The target is the transcriptional regulator MraZ from Alphaproteobacteria.

Target sequence: MSFAGYSGQAFSPAGDKNRFVLPPAFRKAVKESSGGKTLCLTKHDRWNCLVGFGLSRKEEFEQQLDREEEMAFKFGRDFDRETRSSQLNGFSELSFDDSGRFIMPDFLRELADIKDGLYFQGGGRFFTIWNPAELARMGDDWAAAKAACAALVAEAKAKGGKK

Starting minibinder: SFPNFQEFSPEDEDRLLQVLLQLRDQVRRGERGEETDEELQDELIAEAQELIRRMANAFYPEPYVKMVEDILRDLMRALRRQRQ

In silico complex, binder last:
């Protein structure tokens, strides 16, 4: 049986400094994937968000490289496997504790404009992590995600406000 | 249900390769003077374009996406020359 992937939505308010919490559902999936409490993060190439996954995704990288190399070979293109492997493996490995707490490196926080909290969106083999304000800038195709994020942020504010 | 967050699966990767190989077969058949199928070519091109769009949105690196786009572009140019 294989790892089931990442699904659902969650929001986690920022802690002090660069401290954040990996929400329970994503924490469970990442622990399953990593065989431990290791979260892998990198910047998304196209969108202003981060990409998260567990260590089992590394095993998929070899299969992906094989497929890329086959495509290149079949159509007479050059393929630099070492460079591509370096690109695929250019993610940060972060430890998190039993409560899901981790420290985000400054450069990732800056690259994705992370400020007051993280919105988590399941994507199957990986999940994405957004500053809610940046997600709100996305177009109408993202209406459902924007609505879910807004609701979760409002819920967190009401709860954190204690009142 | 985000179209932009959908996984591009190993099955989709296999399908993209097969679509491109079928287009290449059409190019090669045309080069040999054999019968070709313009409707099939148009369908395969549309399918390849959609698969490439999905791949680009599924966290594949830009150099690989560009290589696949170039493969399709070259196949389309060859087919266009044969149809003249």
């Amino acid at each position: 049986m294989s790892f089931a992937g990442y699904s659902g939505q969650a929001f986690s308010p920022a802690g002090d400094k660069n401290r954040f919490v990996l929400p329970p559902a994503f924490r469970k999936a990442v622990k399953e994937s990593s065989g431990g409490k290791t979260l892998c993060l990198t910047k998304h190439d196209r969108w202003n968000c981060l990409v998260g996954f567990g260590l089992s995704r590394k095993e998929e990288f070899e299969q992906q490289l094989d497929r890329e190399e086959e495509m290149a070979f079949k159509f007479g293109r050059d393929f630099d496997r070492e460079t591509r492997s370096s690109q695929l493996n250019g993610f940060s490995e972060l430890s998190f504790d039993d409560s899901g707490r981790f420290i985000m490196p400054d450069f990732l926080r800056e690259l994705a404009d992370i400020k007051d909290g993280l919105y988590f969106q399941g994507g199957g083999r990986f999940f994405t992590i957004w500053n809610p304000a940046e997600l709100a800038r996305m177009g109408d195709d993202w209406a459902a995600a924007k609505a879910a994020c807004a609701a979760l942020v409002a819920e967190a504010k009401a709860k954190g406000g204690k009142k | 249900s985000f179209p932009n967050f959908q996984e591009f699966s190993p099955e989709d990767e296999d399908r993209l390769l097969q679509v491109l190989l079928q287009l290449r077969d059409q190019v090669r058949r045309g080069e040999r003077g054999e019968e070709t199928d313009e409707e099939l070519q148009d369908e395969l091109i549309a399918e390849a374009q959609e698969l490439i769009r999905r791949m680009a949105n599924a966290f594949y690196p830009e150099p690989y996406v560009k290589m696949v786009e170039d493969i399709l572009r070259d196949l389309m140019r060859a087919l266009r020359r044969q149809r003249q």

All structures and outcomes here are computed predictions, with no measured affinities behind them.

Round 1 makes the mutation Y60I, which is expected to enhance affinity. In the loop leading to the binder's third helix, the tyrosine rests against target Q64. Isoleucine gives up that contact, and its backbone hydrogen bonds to target R46 instead. The backbone of binder D70 also gains a hydrogen bond to target R77. The smaller side chain may let the loop settle more comfortably, and Y60I becomes the baseline.

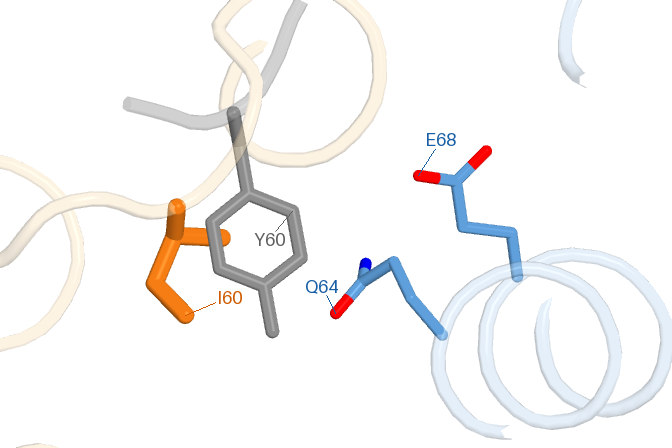
Y60I near target Q64 and E68, with the old side chain in gray, the new one in orange and target residues in blue. Here and below, any dashes link polar atoms that lie close in one sampled model; a bond that most other predictions lack is treated as absent in the text.

Round 2 tries F59P, and predicted affinity holds steady. In the same loop, phenylalanine lies against target H44, V51 and F126, while proline keeps V51 and F126. The backbone hydrogen bonds from round 1 disappear, but binder P10 and L17 pick up contacts, perhaps compensating. An aromatic ring seems optional here. The baseline stays as it is.

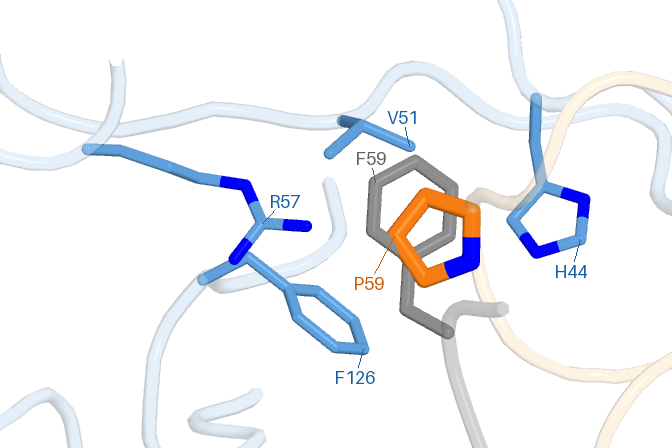
F59P beside target H44, V51, R57 and F126.

Round 3 combines E62P+I71V, giving a poorer predicted binder. Both mutations sit in the third helix. Proline at 62 still touches target D45 but loses the backbone hydrogen bond to it, along with the contact with target R46. Valine at 71 stays against target F75 and R77 but no longer reaches M71. Either proline's missing backbone NH or valine's shorter reach could be responsible, and neither mutation is kept.

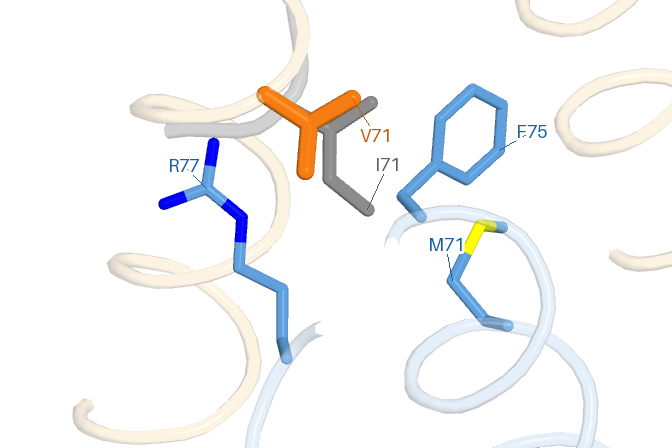
I71V with target M71, F75 and R77.

With P3H+R24Q in round 4, expected affinity is about the same. Near the binder's N terminus, P3 leans on target W142 and A145, whereas histidine only grazes A144. In the first helix, glutamine at 24 preserves the contact with target F75 but drops arginine's hydrogen bond to the backbone of target K74. These lost contacts appear to count for little, and the baseline is unchanged.

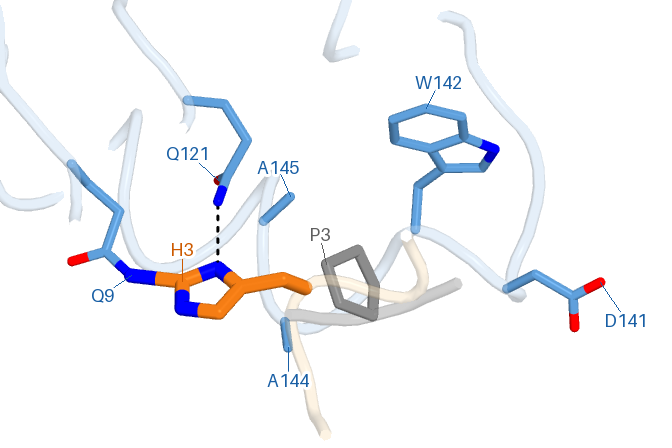
P3H among target residues including W142, A144 and A145.

Round 5 introduces E62G and leaves predicted affinity level. Removing the side chain ends its packing against target D45 and R46, yet the backbone hydrogen bond to D45 survives. Glycine can supply that bond where proline did not, which suggests that the backbone matters more than the glutamate side chain here. The baseline retains E62.

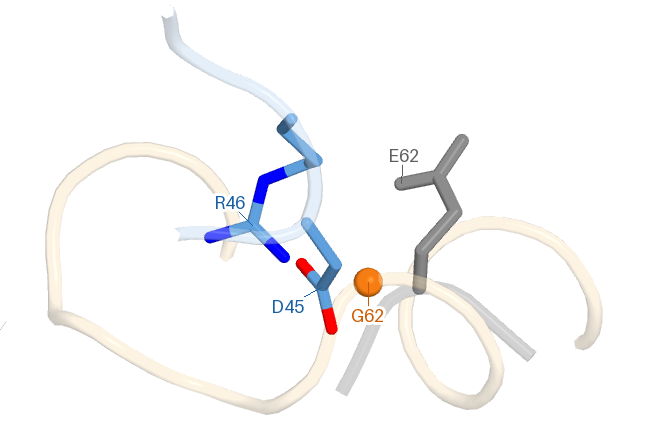
E62G next to target D45 and R46.

In round 6, L20N is expected to reduce affinity sharply. This leucine in the first helix lies against target M71 and F75, both hydrophobic. Asparagine keeps only F75, and the binder shifts, separating its L17 from target M71 and its L21 from target F75. New polar contacts with target D141 do not make up the difference. A polar amide probably suits this greasy surface poorly, and leucine stays.

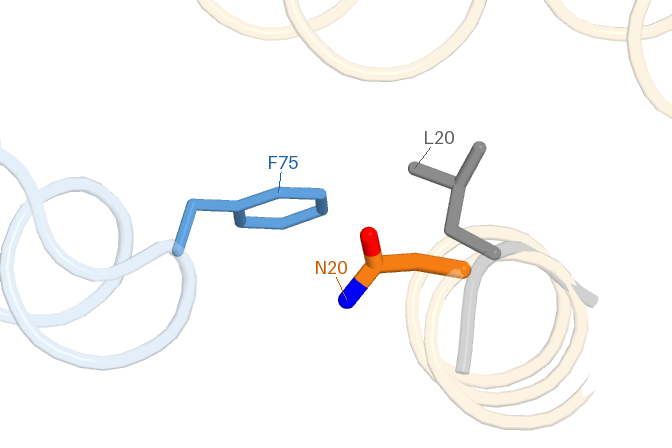
L20N near target F75, with the old binder laid onto the new pose.

Round 7 pairs L20I+F59M, and predicted affinity falls steeply. Originally, L20 meets target M71 and F75, while F59 meets target H44, V51 and F126. The variant cannot be placed reliably on the target, so there are no new contacts to interpret. Both replacements are hydrophobic, hinting that shape matters too, but their effects cannot be separated. Both are discarded.

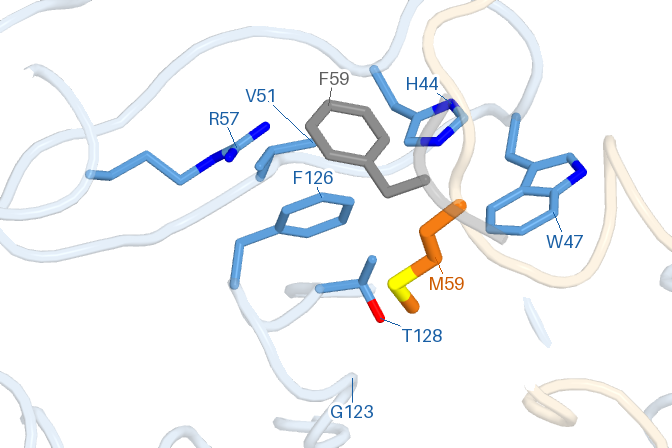
F59M with target residues including H44, V51 and F126.

Round 8 brings A56R, a better predicted binder. This position in the second helix hydrogen bonds to target R46 through its backbone both before and after. Arginine also puts a positive charge close to R46, which would ordinarily be unfavorable. Elsewhere, binder F5 gains a contact with target G123, but the contacts offer no clear explanation for the gain. The baseline is now Y60I+A56R.

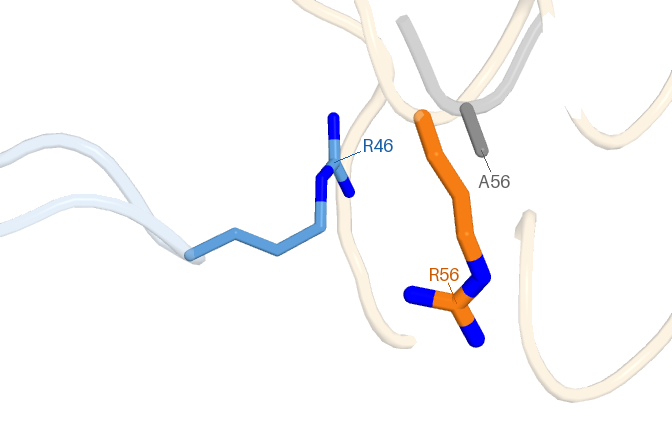
A56R alongside target R46.

Round 9 tests I71D, and predicted affinity falls a long way. The binder's isoleucine nestles among target M71, F75 and R77, and with aspartate no dependable binding arrangement emerges. Although a nearby arginine might seem a natural partner for an acid, the likely problem is the cost of stripping water from a short, charged side chain beside methionine and phenylalanine. The baseline keeps I71.

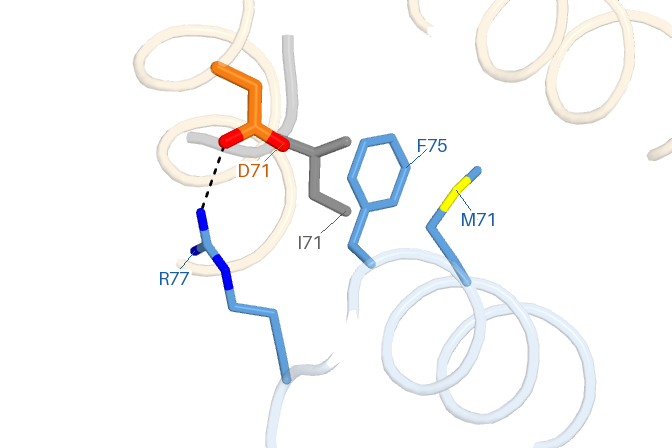
I71D amid target M71, F75 and R77.

In round 10, F59E+V68Q is expected to reduce affinity. Glutamate at 59 holds on to target F126 but loses H44 and V51. In the third helix, V68 sits against target M71, which glutamine hardly reaches, and binder L16 and L20 lose that methionine too. Each mutation puts a polar group where a nonpolar one made contact, so either could contribute. The pair is dropped.

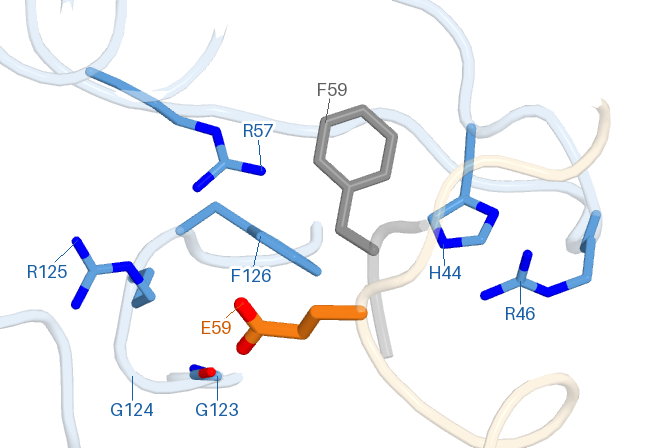
F59E with target residues including H44, R57 and F126.

Round 11 reverses a charge with R56E, to little effect on predicted affinity. The backbone hydrogen bond to target R46 persists, and the close pairing of positive charges goes away. Since arginine and glutamate fare alike, the gain over alanine is unlikely to depend on the sign of the charge. A longer side chain may be what helps. R56 remains in the baseline.

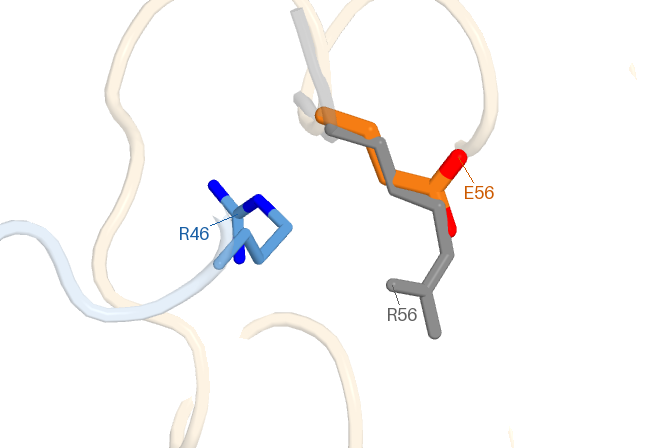
R56E beside target R46.

Round 12 makes F59P+Y64H, and predicted affinity rises. Proline again keeps target V51 and F126 while losing H44. Histidine, in the third helix, touches target E68 and M71 just as tyrosine did. Farther away, binder Q6 gains contacts with target W47 and W142 as binder F5 leaves W47, and binder D14 forms a salt bridge with target R67.

F59P alone was neutral on an earlier baseline, so histidine or the combination may be responsible, though this round cannot tell which. Both mutations join Y60I+A56R in the baseline.

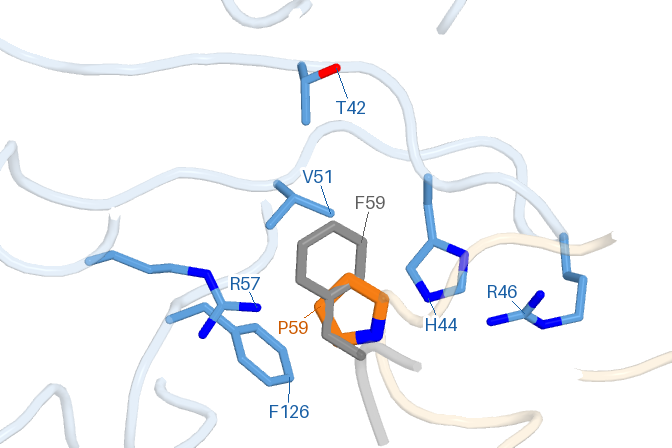
F59P surrounded by target residues including H44, V51 and F126.

Round 13's P59S+D74S is a much poorer predicted binder. Serine at 59 hydrogen bonds to target R57 and still touches F126, but loses V51. In the third helix, the salt bridge from binder D74 to target R77 becomes a serine hydrogen bond. The bridge between binder D14 and target R67 also breaks. The new hydrogen bonds seem a poor trade for nonpolar packing and charge pairing, though neither mutation can be singled out. The baseline stands.

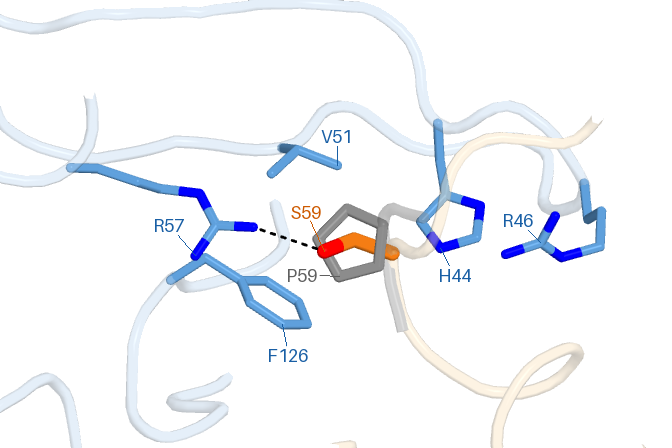
P59S near target H44, R46, V51, R57 and F126.

Round 14 applies Q6E+H64Y, and predicted affinity falls. In the binder's N-terminal loop, Q6 lies against target W47, F126 and W142, while glutamate finds no lasting contact. The restored tyrosine at 64 touches target E68 and M71, as histidine does. The aromatic cluster may prefer a neutral amide to a charge, but undoing Y64H could also account for the loss. Neither is carried forward.

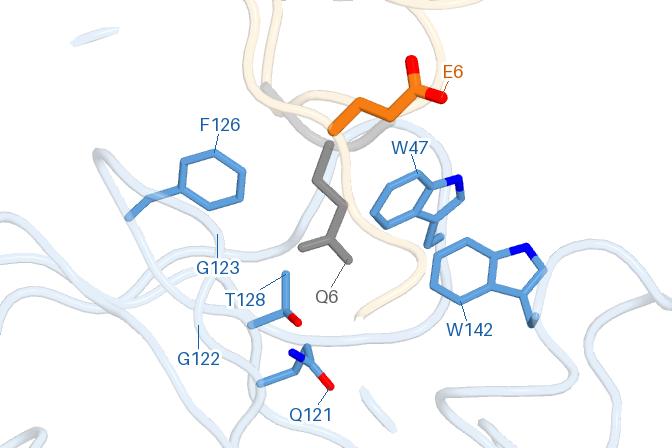
Q6E with target residues including W47, F126 and W142.

In round 15, H64F alone is expected to reduce affinity greatly. Both rings contact target E68 and M71, so the immediate partners do not explain it. Farther off, binder Q6 loses target W47 and W142, and binder D14 loses its salt bridge to target R67. These are the very contacts gained in round 12, suggesting that the smaller, more polar histidine helps seat the binder so that they can form. H64 stays.

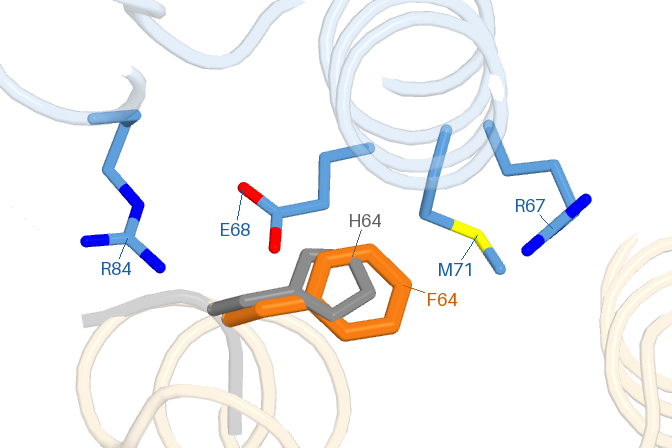
H64F next to target R67, E68, M71 and R84.

Round 16 joins D14N+I71D and yields a far poorer predicted binder, whose position on the target is too uncertain to describe. Asparagine removes the first-helix charge that paired with target R67, and aspartate replaces the isoleucine lying against target F75 and R77. I71D alone was very damaging in round 9 and may be enough here, leaving the cost of D14N unknown. Neither is adopted.

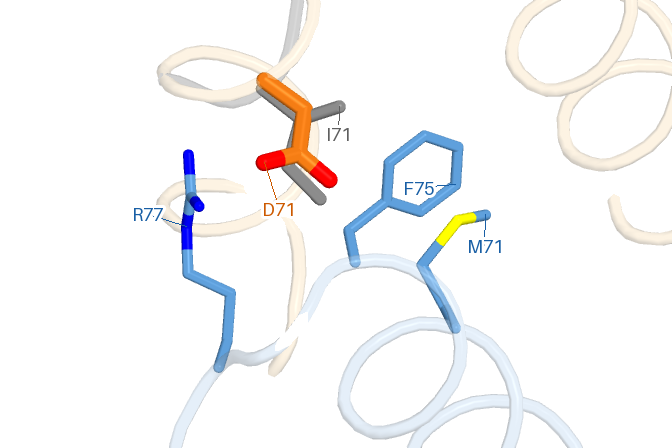
I71D near target M71, F75 and R77, with the variant laid onto the earlier design's pose.

The best design overall comes from round 12 and carries A56R+F59P+Y60I+Y64H. It is a far better predicted binder than the starting design, and its interface is modelled with confidence.

Final sequence: SFPNFQEFSPEDEDRLLQVLLQLRDQVRRGERGEETDEELQDELIAEAQELIRRMRNAPIPEPHVKMVEDILRDLMRALRRQRQ

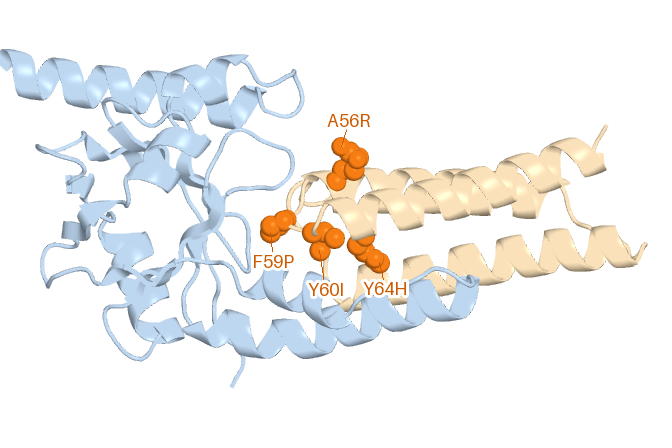
The final complex, with the target in pale blue, the binder in pale orange and side chains that differ from the start as orange spheres.

Against MraZ, the predictions favor hydrophobic cover for target M71 and F75, supplied by binder L16, L17, L20 and L21 in the first helix and M67, V68 and I71 in the third. The clearest evidence is for leucine at 20 and isoleucine at 71. Beside this patch, histidine is the preferred ring at binder position 64. Binder D14 and D74 pair with target R67 and R77, and binder Q6 meets the target's aromatic cluster, though none of these three is tested alone.

Around the binder's connecting loop, the predictions favor proline or phenylalanine at 59 against target V51 and F126, isoleucine at 60, and backbone hydrogen bonds to target D45 and R46. Binder position 56 accepts a long side chain of either charge, and 62 tolerates glycine. The things to avoid are asparagine at 20, aspartate at 71 and phenylalanine at 64, and, on the weaker evidence of paired mutations, polar residues at 59 or 68 and an acid at 6.